The binder covered a patch of a HutD family protein from Burkholderiales where several beta strands meet their connecting loops. The surface mixed exposed leucines, a proline and small alanine and glycine residues with charged side chains, and the 89-residue helical minibinder faced it with helices 1, 4 and 5. All structures and changes in binding described here were computed by a model that evaluates predicted interfaces, and none was measured.

Target sequence: MTAVQFVRLADVAPTPWRNGGGSTRELLAWPNAERWALRLSVAEIERDGPFSSFHGIDRWFAVIDGAGVELRFGSADRIRSVRRGDEVLQFDGGIAPACRLLDGPTQDLNLMLARGRGGLQRLQPSEPLLLRAPLKAVYVADAAVLHRAGAAPQPLVAGSLAWSDAAAGELWTIEAAPGARAWSVAYEPEVEKKK

Starting binder: DDDDDEFAEAAAEAIMGLMFGDPEDAVKELLEILRQSKNPKFQEVARKHGVDNVAELIDDLLEELDEQGLLDEFIEAARRAFRRRRRRR

Replacements always refer to the binder, and each design was made from, and compared with, the best design so far.

## Design 1: F20Q/D66N/A78E

F20Q/D66N/A78E was predicted to be severely damaging, and the model could not place the binder reliably. Originally, F20 lay against target H147 and T173, D66 formed a salt bridge with target R132, and A78 touched target P128. Removing a ring, neutralising an acid and putting a charge beside proline could each have contributed.

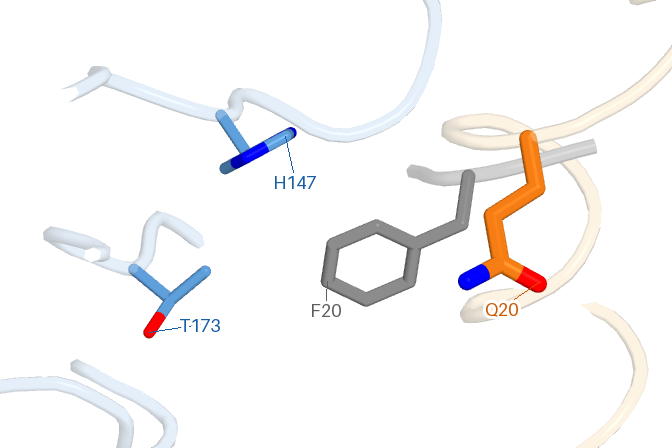
F20Q laid onto the earlier pose near target H147 and T173, with the old side chain gray, the new one orange and target residues blue. Throughout, dashed lines are the polar contacts of just the one model drawn; some don't hold up in repeat predictions, and the text doesn't count them.

## Design 2: V54N/D59Y/R79L

With V54N/D59Y/R79L, predicted affinity fell sharply and no dependable pose emerged. V54 had only grazed target G150, while R79 had rested on target P128. D59 had sat against target A168 and hydrogen-bonded to the G169 backbone, a short-range arrangement that a long tyrosine may not reproduce.

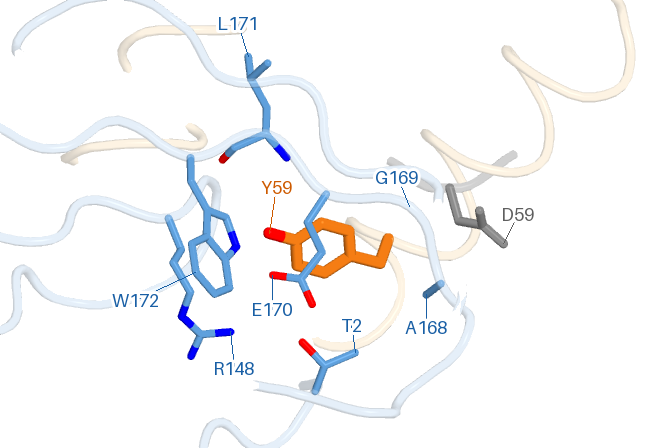
D59Y laid onto the earlier pose, with target residues including A168, G169 and E170.

## Design 3: L62F/D66R/R89H

L62F/D66R/R89H came out far behind in the prediction, with its placement uncertain. L62 had nestled among target L130, G169 and E170, where phenylalanine may be too bulky. D66R turned the acidic partner of target R132 into a like charge, another plausible cause. R89 had made no lasting contact.

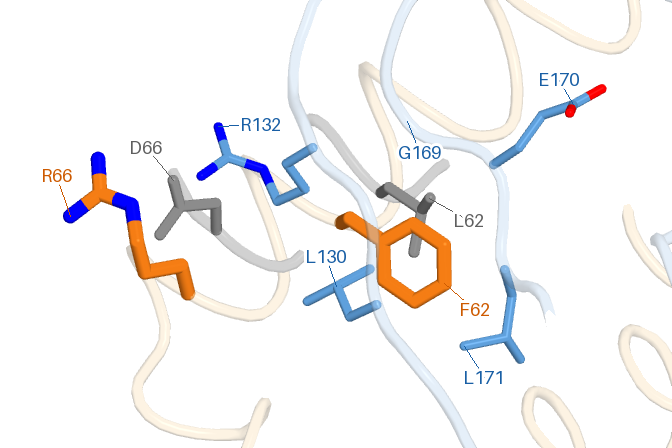
L62F and D66R with target L130, R132, G169, E170 and L171.

## Design 4: L18M/M19L/E63D

The modelled interface deteriorated badly with L18M/M19L/E63D, leaving no trustworthy pose. L18 had touched target A149 and made a backbone hydrogen bond to G150, while M19 had reached across target H147, A149 and L171 to T173. E63 had paired with target R132. All three replacements kept the chemical class but altered shape or reach, and their effects could not be separated.

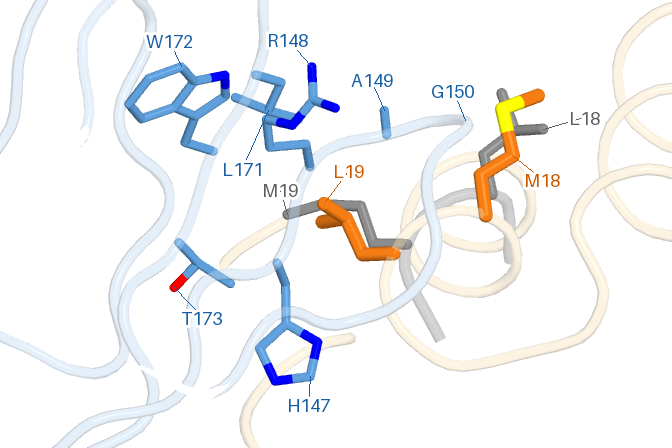
M19L and L18M with target H147 to G150 and L171 to T173.

## Design 5: F20N/D59R/I75T

F20N/D59R/I75T was predicted to be highly damaging, and the binder found no convincing position. Small polar residues displaced the hydrophobic groups that had met target H147 and T173 (F20) and target L130 (I75). Arginine also lacked the acceptor oxygens that D59 offered the target G169 backbone, so there were several possible causes.

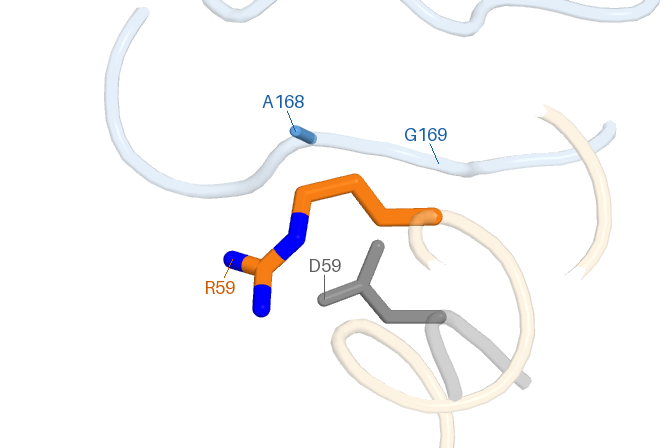
D59R beside target A168 and G169.

## Design 6: A55H/E63Q/D66Y

Predicted affinity dropped steeply with A55H/E63Q/D66Y, and the pose was unresolved. Both acids that had formed salt bridges with target R132 were gone. A55 had just brushed target M1, T2 and G169, so a histidine ring may also have crowded that corner.

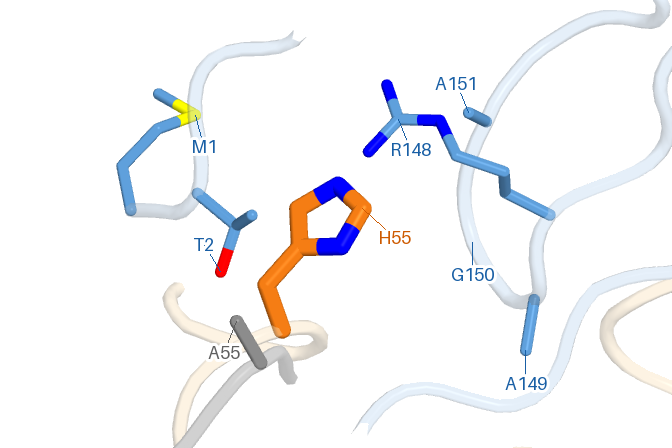
A55H with target M1, T2 and R148 to A151.

## Design 7: L71F/I75L/F82Y

L71F/I75L/F82Y finished far behind in the prediction, without a reliable binding mode. L71 and I75 had both leaned on target L130, and F82 on target S126 and T173. These helix 5 positions stayed largely hydrophobic, which suggests that shape, or the added hydroxyl, mattered.

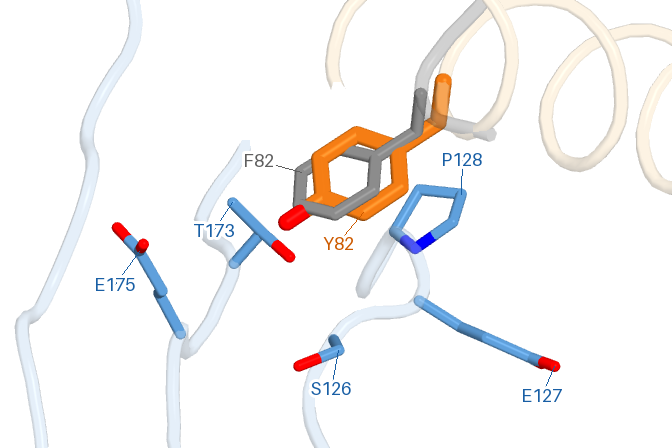
F82Y with target S126, E127, P128, T173 and E175.

## Design 8: L62V

L62V alone made the modelled interface deteriorate drastically, to the point that the binder could not be positioned with confidence. Valine is a carbon shorter than leucine and branches next to the backbone. It probably could not fill the space among target L130, G169 and E170, and it is also less favorable in a helix.

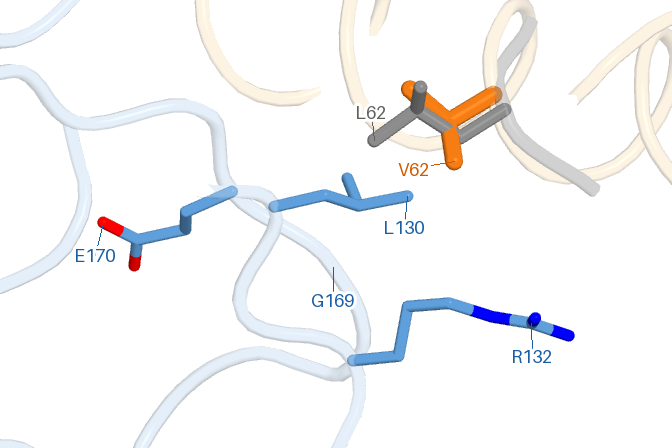
L62V with target L130, R132, G169 and E170.

## Design 9: D59S

D59S was predicted to be strongly damaging. The binder still docked, but serine only skimmed target A168 and G169, and the hydrogen bond to the G169 backbone disappeared. Farther away, E63 lost its salt bridge to target R132 and R86 its hydrogen bond to target S126. Serine was probably too short to hold this loop, loosening the wider interface.

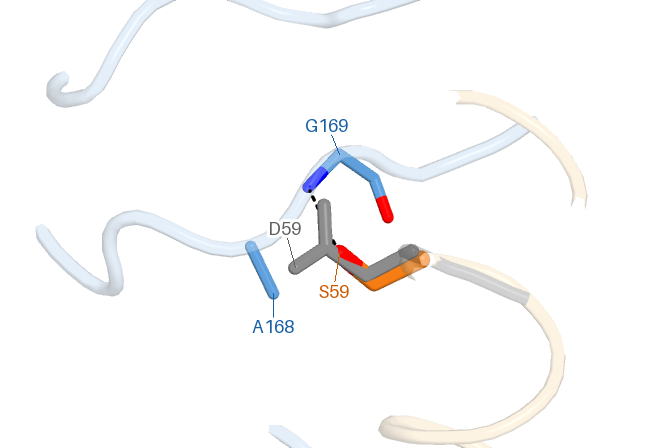
D59S beside target A168 and G169.

## Design 10: L18Y/D59Q/R86H

Under L18Y/D59Q/R86H, predicted affinity fell a long way. Y18 touched target G150 but lacked leucine's backbone hydrogen bond and its contact with A149. Q59 still met target A168 without bonding to G169, and H86 lost hold of target S126. Although A55 gained a contact with target G150, M19 withdrew from target L171, W172 and T173, suggesting that helix 1 had shifted.

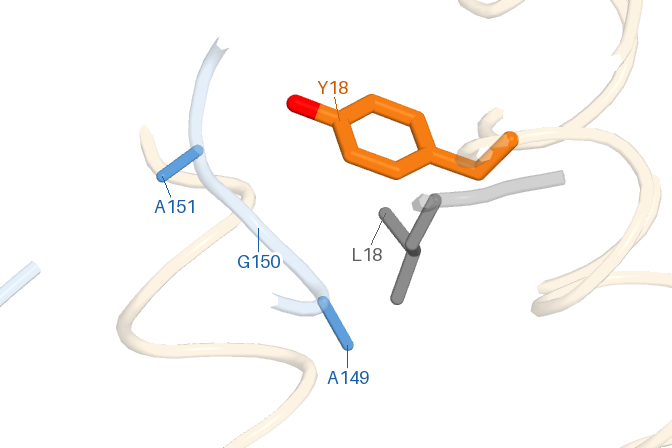
L18Y with target A149, G150 and A151.

## Design 11: E13Q/E56S/R84E

E13Q/E56S/R84E was predicted to be advantageous and became the best design so far, so all three replacements were carried forward. None of these positions consistently touched the target before or after. Elsewhere, A55 settled against target M1 and R85 formed a salt bridge with target E175. Redistributed charge may have helped indirectly, but the contacts did not reveal how.

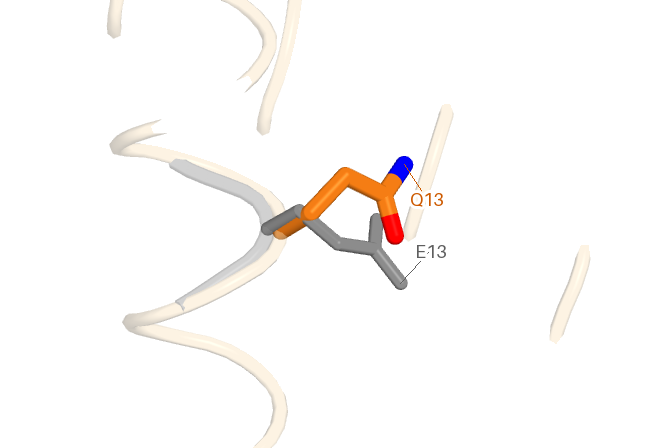
E13Q, with no target residue close enough to be drawn.

## Design 12: L62Y

L62Y came out far behind in the prediction, and no credible pose remained. Tyrosine put a large ring and a hydroxyl where leucine had met target L130, G169 and E170. Together with the valine result, and consistent with the phenylalanine design, this pointed to a site that fitted leucine's size and shape closely.

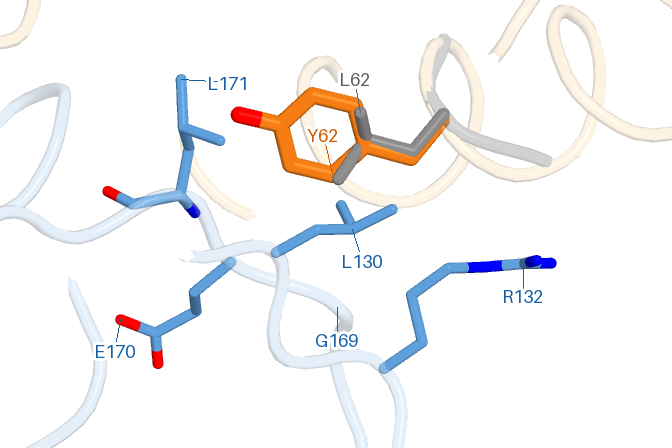
L62Y laid onto the earlier pose, with target L130, R132 and G169 to L171.

## Design 13: D59N/D66E/R86A

D59N/D66E/R86A was predicted to be tolerated, leaving the result about level, and was not kept. N59 preserved the contact with target A168 and the hydrogen bond to G169, suggesting that aspartate's geometry mattered more than its charge. E66 maintained the salt bridge to target R132, while A86 gave up the hydrogen bond to target S126. M19 and R79 picked up target R148 and E127, respectively, and L62 slipped off target G169.

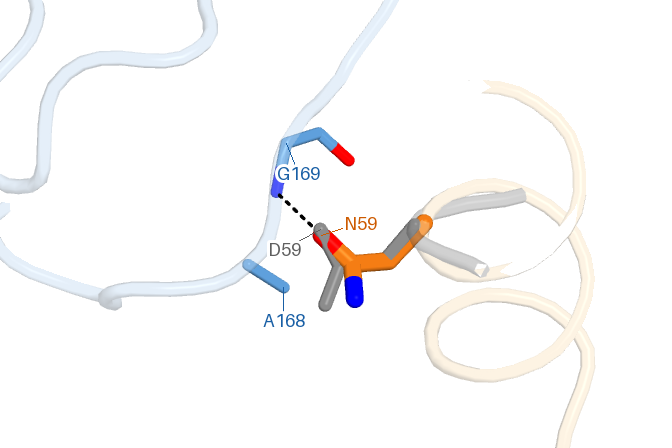
D59N beside target A168 and G169.

## Design 14: A55I

A55I caused a large fall in predicted affinity and left the binder's placement in doubt. Alanine had rested against target M1. A bulkier, branched side chain may have held helix 4 away from the surface, a reading that also fitted the earlier histidine design.

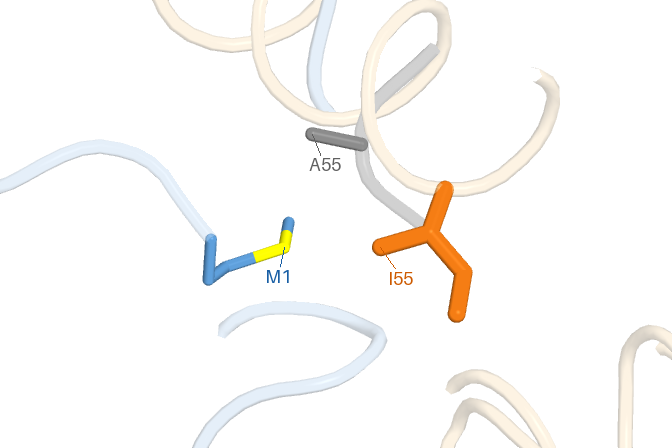
A55I laid onto the earlier pose beside target M1.

## Design 15: F82R

The modelled interface deteriorated severely with F82R, and no clear pose was found. In the best design so far, F82 lay against target E127, P128 and T173. Arginine could in principle pair with that glutamate, but losing nonpolar cover over the proline and threonine probably counted for more.

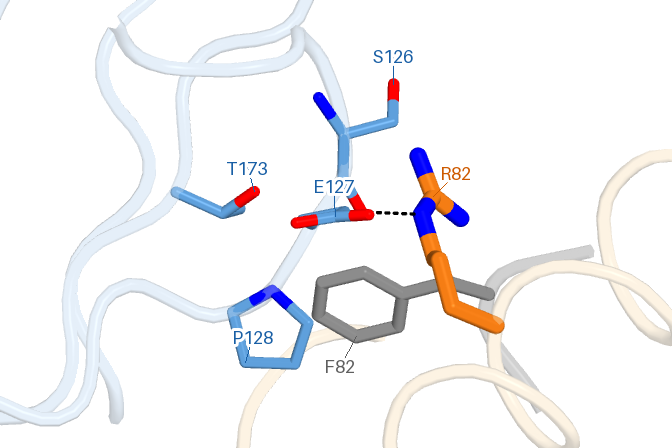
F82R with target S126, E127, P128 and T173.

## Design 16: L62V/E63Y/F82S

L62V/E63Y/F82S was predicted to be very damaging, with no secure docking position. L62V had already been costly alone in the starting binder and may have been enough here. Serine also removed the ring that covered target P128 and T173, whereas E63 had by this stage made only slight contact with target R132.

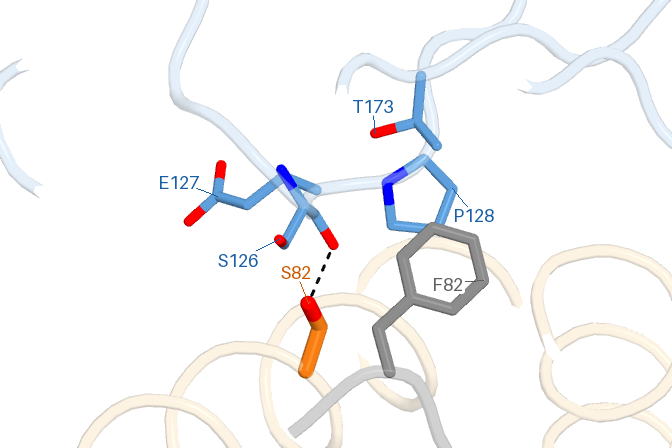
F82S with target S126, E127, P128 and T173.

## Design 17: I75M

With I75M, the modelled interface improved, and this became the best design so far. Isoleucine had reached only target L130, whereas methionine stretched across P128, L130 and L171. Its longer, flexible side chain apparently covered more of this hydrophobic patch, outweighing the loss of a salt bridge between binder R79 and target E127.

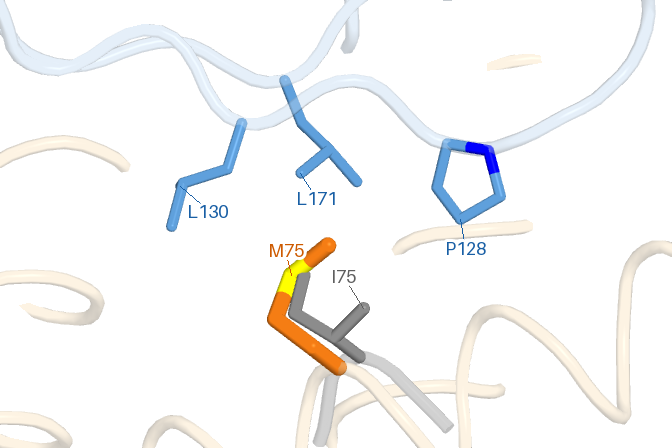
I75M with target P128, L130 and L171.

## Design 18: M19L/A78L/F82I

M19L/A78L/F82I came out ahead in the prediction, and all three replacements were kept. L19 gave up methionine's reach to target L171, W172 and T173, but lay along H147, R148 and A149 and made a backbone hydrogen bond to H147. L78 added target L171 to alanine's contact with P128. I82 kept target P128, exchanging E127 and T173 for S126.

Nearby, L18 gained contact with target G150, and R79 regained its salt bridge to target E127, while R86 lost its polar bonds to target S126 and E127. The larger residue at 78 may have compensated for the smaller one at 82, but no replacement could be credited alone. M19L had also appeared in design 4, so its effect may depend on the accompanying changes.

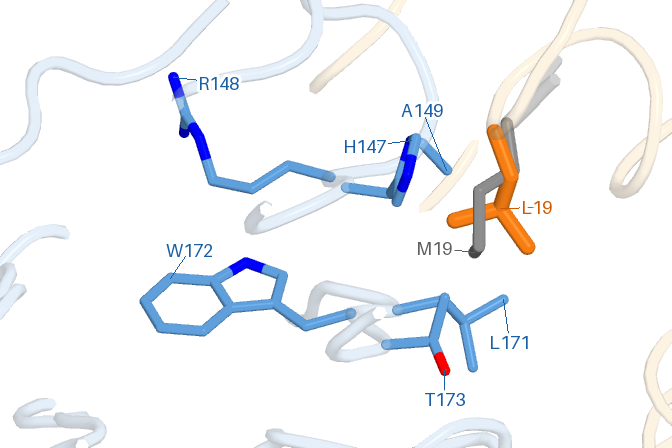
M19L with target H147 to A149 and L171 to T173.

## What the predictions favored

Design 18 was the best overall, carrying E13Q/M19L/E56S/I75M/A78L/F82I/R84E. It had a confidently modelled interface and came out far ahead of the starting binder in the prediction.

Final binder: DDDDDEFAEAAAQAIMGLLFGDPEDAVKELLEILRQSKNPKFQEVARKHGVDNVASLIDDLLEELDEQGLLDEFMEALRRAIRERRRRR

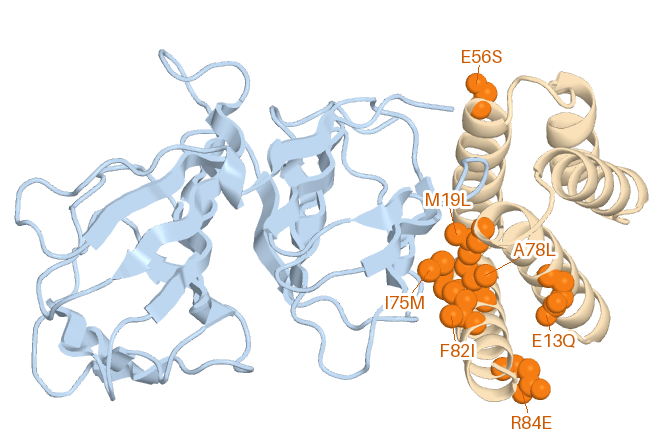
The whole final complex, with the target pale blue, the binder pale orange and side chains that differ from the start as orange spheres.

The predictions favored well-fitted hydrophobic cover over target P128, L130 and L171. The clearest evidence was for leucine at binder position 62 and methionine at 75, supported in the final complex by I15, L71, F74, L78 and I82. Binder L18, L19 and F20 covered the target's H147 to G150 stretch, with backbone hydrogen bonds from positions 18 and 19.

Around that core, the model favored a small alanine at 55 and aspartate or asparagine at 59 to bond with the target G169 backbone. The final design also paired acids at 63 and 66 with target R132, R79 and R83 with target E127, and R85 with target E175, although none of these salt bridges was tested alone.

The replacements to avoid, by these predictions, were valine or tyrosine at 62, serine at 59, a bulky isoleucine at 55 and arginine at 82. Polar residues at 20 and loss of the acid at 66 were also suspect, but appeared only in combination with other changes.